# Antibody substitutions against a Roadblock/LAMTOR2 domain-containing protein

The site on this Roadblock/LAMTOR2 domain-containing protein mixes hydrophobic side chains with a polar loop and several acidic groups. An antibody Fv that covers it must displace water from all three, and each demands different chemistry in return. All structures and changes in binding described here are computed, not measured.

Target sequence: MVAEALDRLHDRHPGCETLAFADLSTQMVLITNAKTTFRREGLDSLCAEAALAFGTDREPAIGDGAARTVFVATRDHLRIYLRSAHEPHDVLCCVCAHDTAIDFFLQDARACLETISHDV

Starting Fv: VH: QVQLVQSGAEVKKPGSSVKVSCKASGYTFSKYATSWVRQAPGQGLEYLGYIFPRFGKLNYNEKFKGRVTITADKSTSTAYMELSSLRSEDTAVYYCARLLQFRPKKGEKDVWGQGTMVTVSS VL: DVVMTQSPLSLPVTLGQPASISCRSSQSLLLSNGYNQLNWFQQRPGQSPRRLIYKASNRDSGVPDRFSGSGSGTDFTLKISRVEAEDVGVYYCMQFGNGTITFGQGTKLEIK

Predicted complex (target, then binder):
């Protein structure tokens, strides 16, 4: 289940309080980890930021070149956006503590995203 | 091939409940949102809510919050809409539809059920 | 709440003549990626609705070339270049952004 996959990712990386799977083409959040504190407005802002971060590619190429990771640092947290290689409209939006072990998290987050994206 | 087939017409008394079923075939039901829309005689289309089974995502029109319950059974590829505390104003044709509002893909078409007439009369 | 306003609500047209239906949204439907969250539907007498146009301007497969959609943001138009007898019915715009789904009131197209 997608919800369970996001909750497992959160359990392994508790400093990443918010994990949201979203559709870039409609800019809508589809599901989050259960314990996120973000409200709908905050989630919409994450999705809009992801869309800007990946540029204006309205019909992105499918394949290896579609996978991307974008970081946005703020005063309070690190935002990480991962675009699926399998489905370029699939994005995982992550809000993480600044002290997150990035390399370890990205491996797990990428694996999670691609598993969800393949199932869709 | 791709279709939504709804349960049959119902006549109900005010204050009762109705549960309309919507069975999907020809596609993977859980991977799409199923929406409910009604149309009173001679009137326009009115959105009730949707369910997206893969993500467990539900949305309800605020007008109907507390009276509408939308569920799905993945094993039978069937969505359900239950409307409680029925009034004469709830007399309408109730449609289920796959509207593709979340993931509009080139070449995919919407799918509408045939409609279910629900008549609420004393 | 997003309000969708269609104009006209009744549209009598002579066969072979053009028809134009307006849909106005109280809030912008334009996403930062350039997509408009607006679809057009046709409901023929006695039938379920069917989608004609998605993302404001894209015709569904099987929809005749005489149908076209245009507009962006808050103002949208459905045009029929030459009305045929089978075009009789009610036309609805639908928005699906801003936290809900909303239909316009419908435009009844009739042949004079």
């Amino acid at each position: 289940m997608v919800a369970e996959a996001l909750d497992r990712l959160h359990d392994r990386h508790p400093g990443c309080e918010t994990l949201a799977f979203a559709d870039l083409s409609t800019q809508m959040v589809l599901i989050t980890n259960a314990k996120t504190t973000f409200r709908r407005e905050g989630l919409d802002s994450l999705c809009a930021e992801a869309a800007l971060a990946f540029g204006t590619d309205r019909e992105p190429a499918i394949g290896d070149g579609a996978a991307r990771t974008v970081f946005v640092a703020t005063r309070d947290h690190l935002r990480i956006y991962l675009r699926s290689a399998h489905e370029p409209h699939d994005v995982l939006c992550c809000v993480c503590a600044h002290d997150t072990a990035i390399d370890f998290f990205l491996q797990d987050a990428r694996a999670c995203l691609e598993t969800i994206s393949h199932d869709v | 091939q791709v279709q939504l087939v709804q349960s049959g017409a119902e006549v109900k008394k005010p204050g009762s409940s109705v549960k309309v079923s919507c069975k999907a075939s020809g596609y993977t039901f859980s991977k799409y949102a199923t929406s409910w829309v009604r149309q009173a005689p001679g009137q326009g289309l009115e959105y009730l809510g949707y369910i997206f089974p893969r993500f467990g995502k539900l949305n309800y029109n605020e007008k109907f919050k507390g009276r509408v319950t939308i569920t799905a059974d993945k094993s039978t590829s069937t969505a359900y809409m239950e409307l409680s505390s029925l009034r004469s104003e709830d007399t309408a044709v109730y449609y289920c539809a796959r509207l593709l509002q979340f993931r509009p893909k080139k070449g995919e078409k919407d799918v509408w059920g045939q409609g279910t007439m629900v008549t609420v009369s004393s | 709440d997003v309000v969708m306003t269609q104009s006209p609500l009744s549209l009598p047209v002579t066969l072979g003549q053009p028809a134009s239906i307006s849909c106005r949204s109280s809030q912008s439907l334009l996403l930062s990626n350039g997509y408009n969250q607006l679809n057009w539907f046709q409901q023929r007498p006695g039938q379920s609705p069917r989608r004609l146009i998605y993302k404001a301007s894209n015709r569904d497969s099987g929809v005749p070339d005489r149908f076209s959609g245009s507009g962006s943001g808050t103002d949208f138009t459905l045009k029929i270049s030459r009305v045929e007898a089978e075009d009789v019915g009610v036309y609805y715009c639908m928005q699906f952004g801003n936290g809900t789904i909303t239909f316009g009131q419908g435009t009844k197209l009739e042949i004079k």

Binder residues are marked HC (heavy chain) or LC (light chain); unmarked residues belong to the target. Numbering is sequential along each chain, not by an antibody scheme. Each trial alters the template, the best design so far.

## Trial 1: HC Phe55→Met

The HC Phe55→Met mutant is predicted to be strongly affinity-reducing. In the template, this CDR-H2 ring rests against a hydrophobic patch formed by target Val2, Phe21, Leu30 and Ile31. With methionine, the complex cannot be modelled reliably. A flexible chain, although nonpolar, may be a poor replacement for a flat ring.

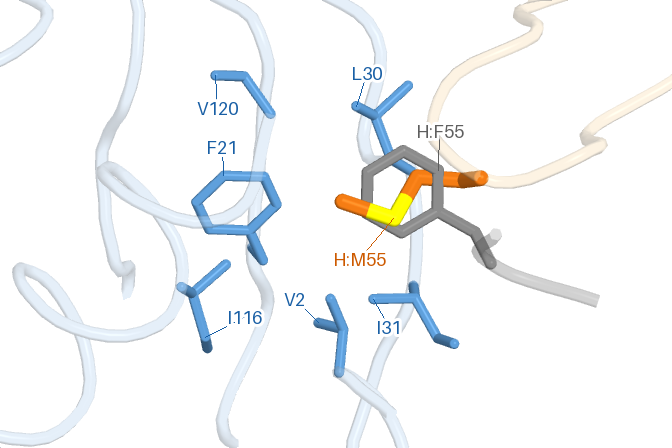
HC Phe55→Met, with the old side chain in gray, the new in orange, and target residues, including Val2, Phe21, Leu30 and Ile31, in blue. Here and below, any dashes link polar atoms that lie close in one sampled model; the description keeps to bonds found in a majority of the models.

## Trial 2: LC Asn33→Lys

Introduced into this binder, LC Asn33→Lys is a major setback for predicted binding. The asparagine, in CDR-L1, hydrogen-bonds to the backbone of target Leu24. The lysine variant has no dependable placement on the target, so the cause remains unclear.

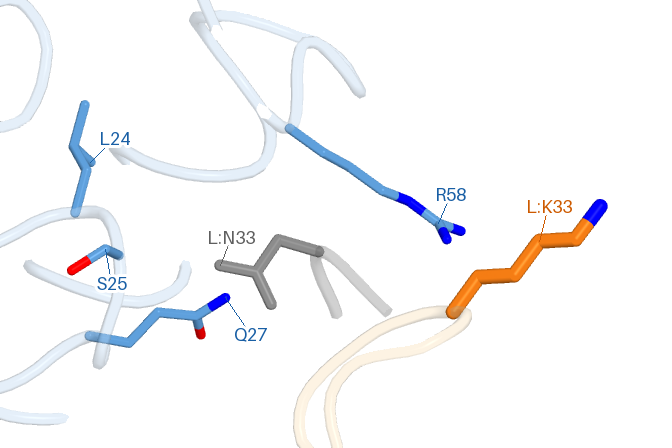
LC Asn33→Lys, overlaid on the template's pose, near target Leu24, Ser25, Gln27 and Arg58.

## Trial 3: HC Arg54→Val

With HC Arg54→Val, the binder's modelled hold on the target tightens greatly. The CDR-H2 arginine touches target Val2, hydrogen-bonds to the Ile116 backbone and forms a salt bridge with Asp119. Valine trades all of this for contact with Val120. HC Phe55 now reaches Val120 too, and HC Arg103 gains hydrogen bonds to the Ser117 and Val120 backbones.

A compact nonpolar residue plausibly lets the target's C-terminal end settle against the binder, outweighing the lost salt bridge. This variant becomes the template.

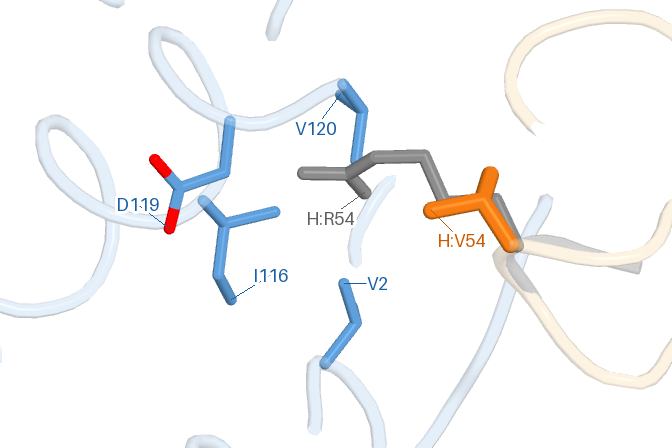
HC Arg54→Val beside target Val2, Ile116, Asp119 and Val120.

## Trial 4: LC Tyr35→Met

Versus the template, the LC Tyr35→Met variant is predicted to bind about equally well. The CDR-L1 tyrosine lies against target Ser25, which methionine only grazes, and HC Arg103 loses its bond to Ser117. Neither contact seems to contribute much. The template keeps tyrosine.

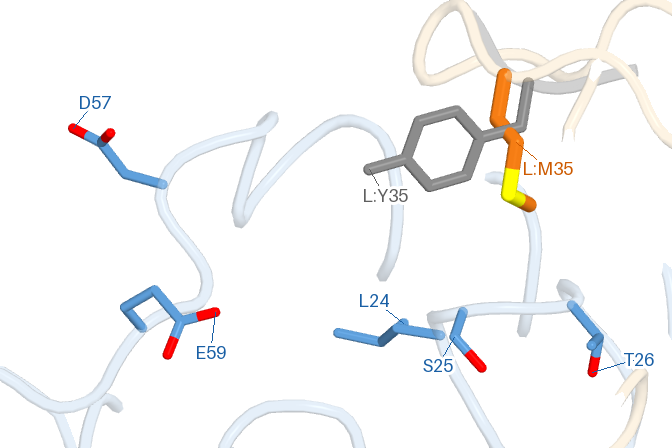
LC Tyr35→Met near target Leu24, Ser25 and Thr26.

## Trial 5: HC Phe55→Gly

Prediction classes HC Phe55→Gly as severely affinity-reducing. Glycine removes the ring that meets target Val2, Phe21, Leu30, Ile31 and now Val120, and no trustworthy pose emerges. It probably leaves the patch uncovered and may also make the loop more flexible.

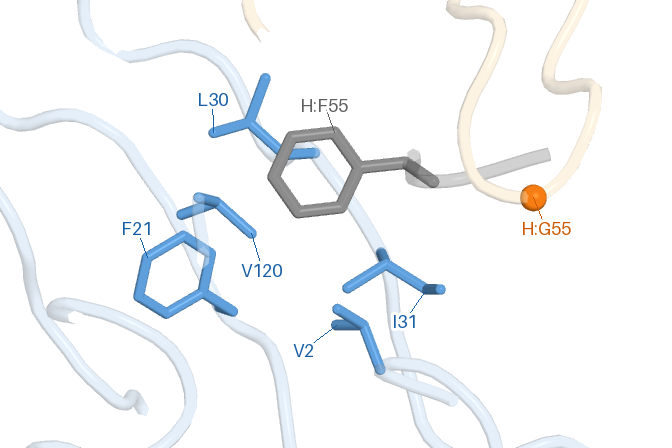
HC Phe55→Gly, overlaid on the template's pose, with target Val2, Phe21, Leu30, Ile31 and Val120.

## Trial 6: LC Asn33→Arg

In this binder, LC Asn33→Arg is a neutral change for computed binding. Arginine gives up the hydrogen bond to target Leu24 and leans on Ala51, while the bond from HC Arg103 to Ser117 disappears. The new packing may offset these losses. Positive charge alone is thus unlikely to explain the lysine result, although that came from a different template. Asparagine stays.

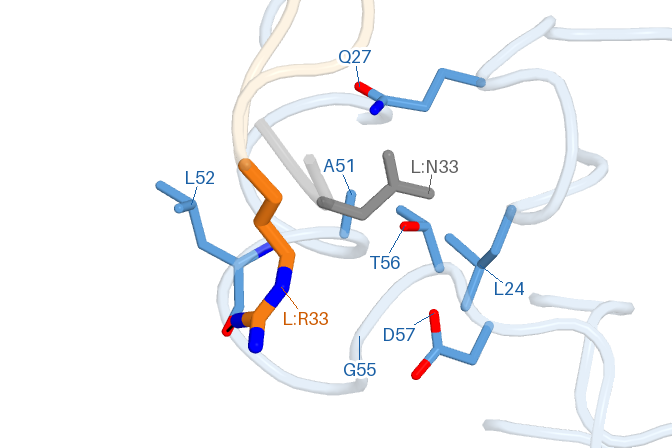
LC Asn33→Arg among target Leu24, Gln27, Ala51 and Leu52.

## Trial 7: HC Arg103→His

With HC Arg103→His, the predicted grip on the target loosens. This CDR-H3 arginine forms a salt bridge with target Asp90, lies along Asp23, Leu30 and Val120, and bonds to the Ser117 and Val120 backbones. Histidine manages only contact with Asp23 and a hydrogen bond to Asp90. Being shorter and mostly uncharged, it presumably lacks both the reach and the attraction for this acidic spot.

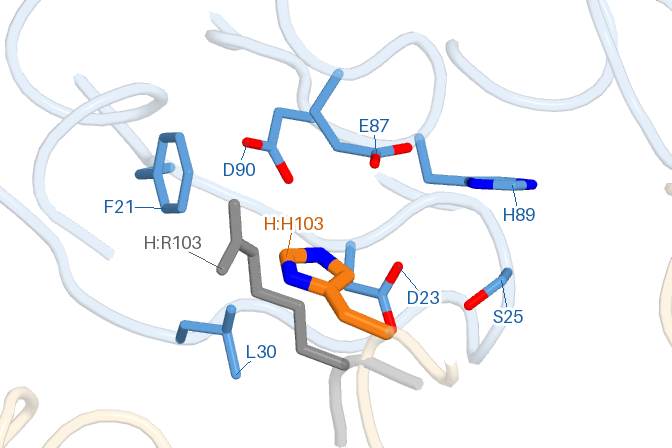
HC Arg103→His near target Asp23, Leu30, His89 and Asp90.

## Trial 8: LC Gly34→Ala

Compared with the template, LC Gly34→Ala is expected to give an equally good binder. Neither residue makes lasting contact with the target from this CDR-L1 position. Elsewhere, HC Lys57 gains a bond to the Val29 backbone and packing against Leu30, while HC Arg103 loses its bonds to Ser117 and Val120. These shifts may cancel, and glycine is retained.

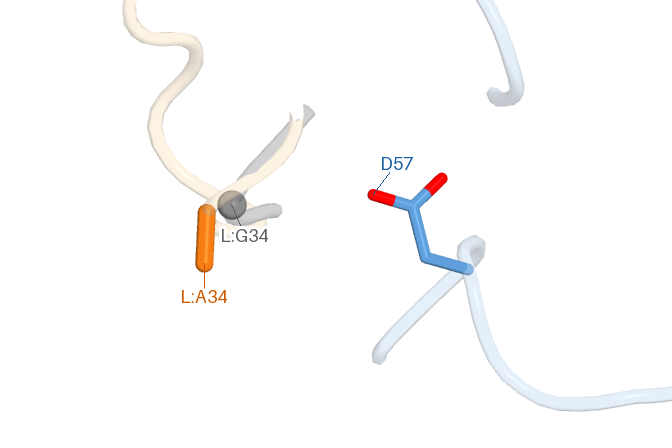
LC Gly34→Ala with target Asp57.

## Trial 9: HC Lys57→Leu

The HC Lys57→Leu mutant is computed to be affinity-enhancing. Lysine, in CDR-H2, only brushes target Val29 and Leu30, whereas leucine packs against Leu30. It likely extends the hydrophobic contact around HC Phe55 without the cost of stripping water from a charge.

Other contacts shift too. HC Arg103 exchanges its bonds to Ser117 and Val120 for one from its own backbone to Ser25, HC Pro104 meets His89, and LC Asn33 meets Ala51. This variant becomes the template.

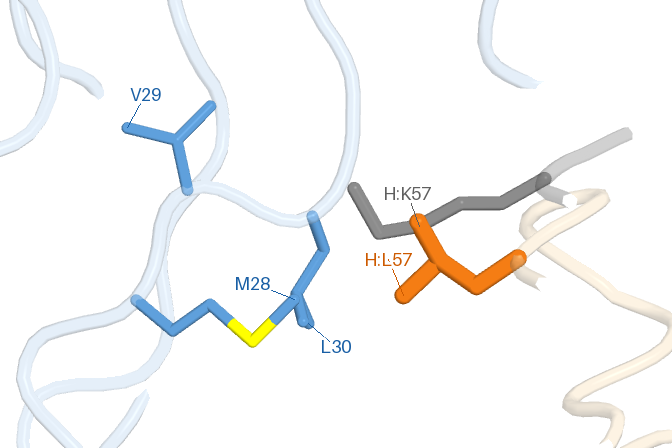
HC Lys57→Leu beside target Met28, Val29 and Leu30.

## Trial 10: HC Gln101→Leu

Placed in the new template, HC Gln101→Leu makes little difference to predicted binding. The CDR-H3 glutamine skims target Asp23, Ser25 and Thr26, and leucine skims only the last two. HC Arg103 loses its backbone bond to Ser25. Added hydrophobicity apparently earns little without close packing, and the substitution is not kept.

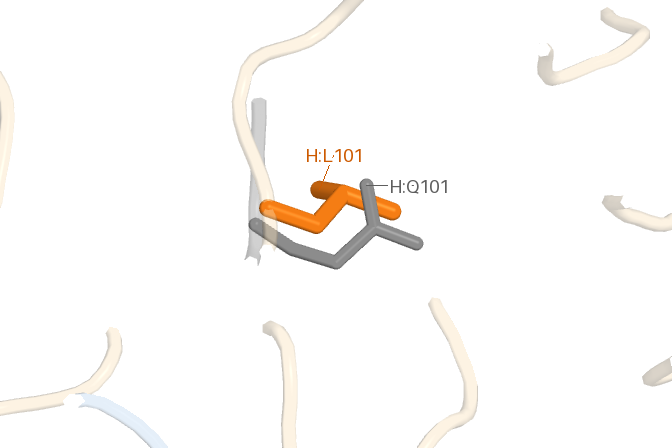
HC Gln101→Leu, with no target residue close enough to be drawn.

## Trial 11: HC Leu57→Val

With HC Leu57→Val, the computed hold weakens. Valine, one carbon shorter, makes only glancing contact with target Leu30 and Ile31. HC Phe102 also loses Leu30, and HC Arg103 loses its backbone bonds to Asp23 and Ser25. New contacts elsewhere with Ser25 and Thr26 do not compensate, suggesting that the side chain must be long enough to reach Leu30.

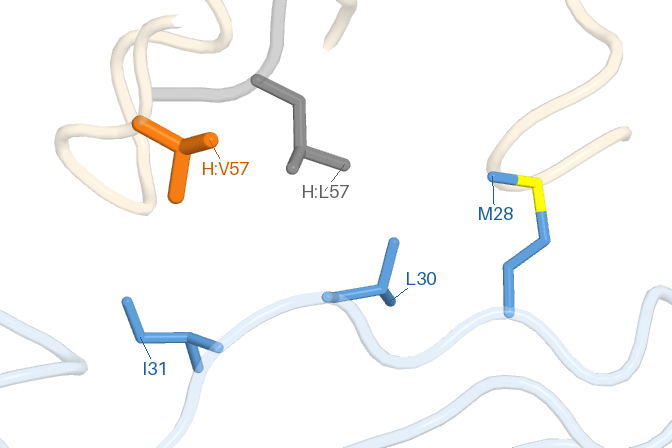
HC Leu57→Val beside target Met28, Leu30 and Ile31.

## Trial 12: HC Leu57→Tyr

Against the template, the HC Leu57→Tyr variant is predicted to be much the weaker binder. Tyrosine lies on target Met28 instead of Leu30. Again HC Phe102 loses Leu30 and HC Arg103 loses both backbone bonds, although LC Gln37 gains a bond to the Thr26 backbone. The ring may be too bulky to sit where leucine does.

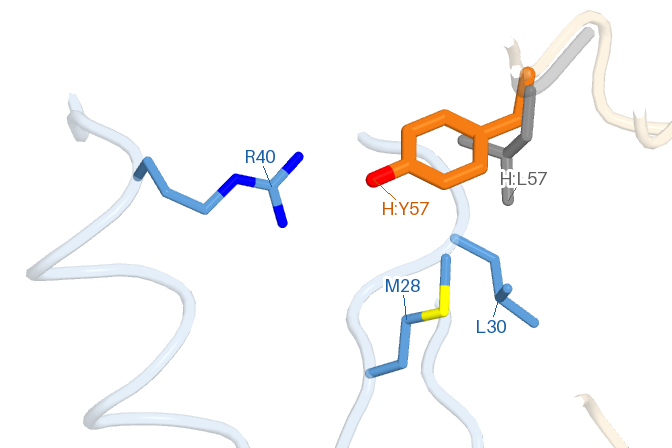
HC Leu57→Tyr near target Met28, Leu30 and Arg40.

## Trial 13: HC Phe102→Met

Modelling classes HC Phe102→Met as affinity-neutral. The CDR-H3 ring covers target Thr26, Met28 and Leu30; methionine keeps Met28 and bonds to Thr26 through its backbone. HC Arg103 loses contacts with Asp23 and Ser25, while HC Pro104 gains Thr26 and LC Asn33 bonds to the Ser25 backbone. The loops seem able to swap one set of contacts for another. Phenylalanine remains.

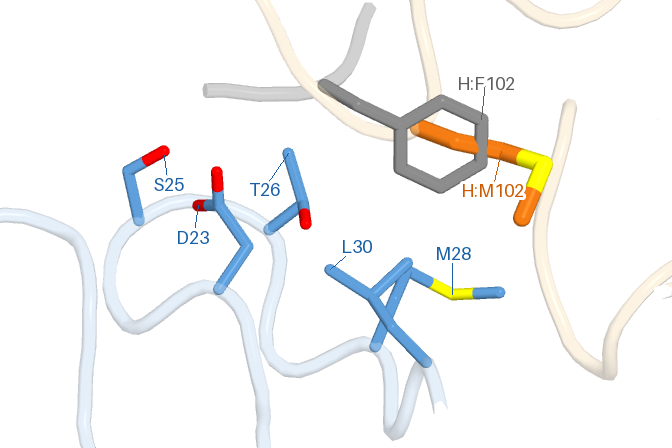
HC Phe102→Met with target Thr26, Met28 and Leu30.

## Trial 14: HC Phe55→Trp

Introduced here, HC Phe55→Trp is a setback for modelled binding. Tryptophan retains all of phenylalanine's partners and adds target Ile116, so the contacts alone do not explain the loss. The larger ring may fit with some strain.

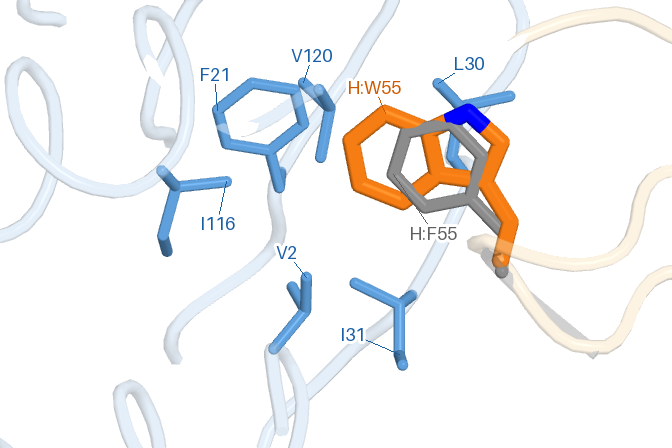
HC Phe55→Trp among target Val2, Phe21, Leu30, Ile31, Ile116 and Val120.

## Trial 15: HC Val54→Asn

With HC Val54→Asn, the binder's hold is expected to loosen. Both residues contact target Val120, and HC Arg103 even regains its bond to that residue's backbone. The likely difference is chemical: a polar amide gives up water for little return against a hydrocarbon side chain.

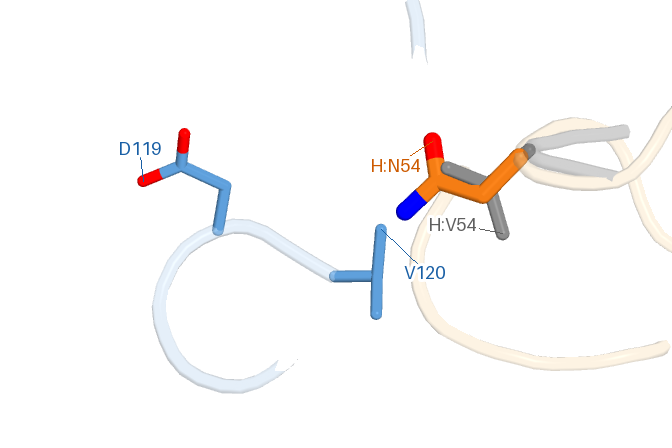
HC Val54→Asn beside target Asp119 and Val120.

## Trial 16: HC Phe55→Asp

Relative to the template, HC Phe55→Asp gives a far weaker predicted binder. The ring that covers the hydrophobic patch is gone, and the variant cannot be positioned with confidence. A short, strongly hydrated carboxylate is probably costly to bury there.

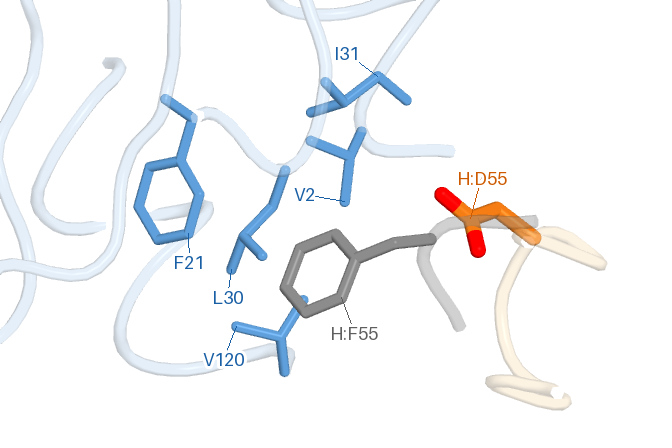
HC Phe55→Asp, overlaid on the template's pose, with target Val2, Phe21, Leu30, Ile31 and Val120.

## Trial 17: LC Leu31→Asn

The LC Leu31→Asn mutant is predicted to be affinity-reducing. The CDR-L1 leucine spans target Thr26 and Gln27, but asparagine keeps only Gln27. HC Pro104 also loses Ser25 and His89, and HC Arg103 its backbone bond to Asp23. Leucine may help seat the target's loop against CDR-H3.

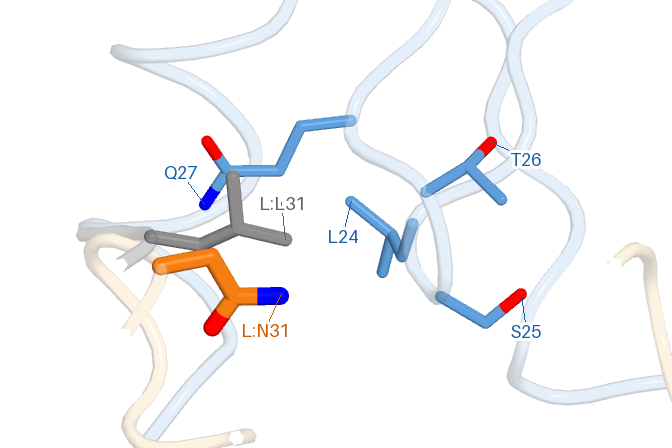
LC Leu31→Asn near target Leu24, Ser25, Thr26 and Gln27.

## The final design: HC Arg54→Val + HC Lys57→Leu

The best design in the series carries HC Arg54→Val + HC Lys57→Leu. It is predicted to bind far better than the starting Fv, and its interface is modelled with confidence.

Final Fv: VH: QVQLVQSGAEVKKPGSSVKVSCKASGYTFSKYATSWVRQAPGQGLEYLGYIFPVFGLLNYNEKFKGRVTITADKSTSTAYMELSSLRSEDTAVYYCARLLQFRPKKGEKDVWGQGTMVTVSS VL: DVVMTQSPLSLPVTLGQPASISCRSSQSLLLSNGYNQLNWFQQRPGQSPRRLIYKASNRDSGVPDRFSGSGSGTDFTLKISRVEAEDVGVYYCMQFGNGTITFGQGTKLEIK

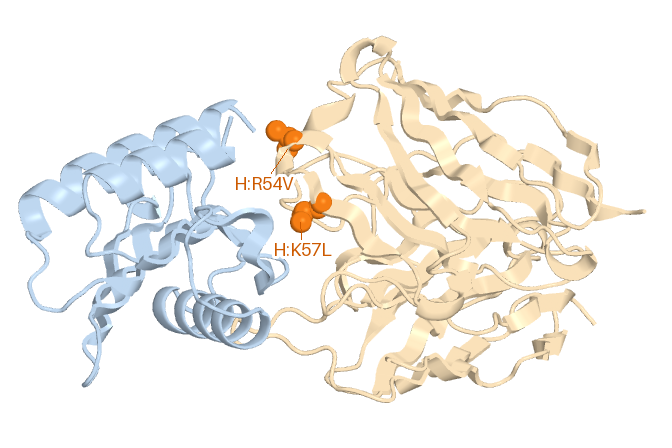
The whole complex, with the target in pale blue, the binder in pale orange, and HC Val54 and HC Leu57 as orange spheres.

## What this target wants from a binder

The predictions favor a nonpolar CDR-H2 with closely matched side-chain sizes: compact HC Val54 against target Val120, HC Phe55 on the hydrophobic patch, and HC Leu57 reaching Leu30. They also favor the long, cationic HC Arg103 beside Asp90 and the aliphatic LC Leu31 across Thr26 and Gln27.

HC positions 101 and 102 and LC positions 34 and 35 each tolerate the one alternative tried, without gain. LC position 33 gives mixed results, so asparagine is the cautious choice.

The predictions argue against replacing HC Phe55, even with another hydrophobic residue, and against shortening HC Arg103 to histidine. They also disfavor polar or charged residues at HC positions 54 and 57 and LC position 31, and a side chain at HC position 57 that is too short or too bulky to rest on target Leu30.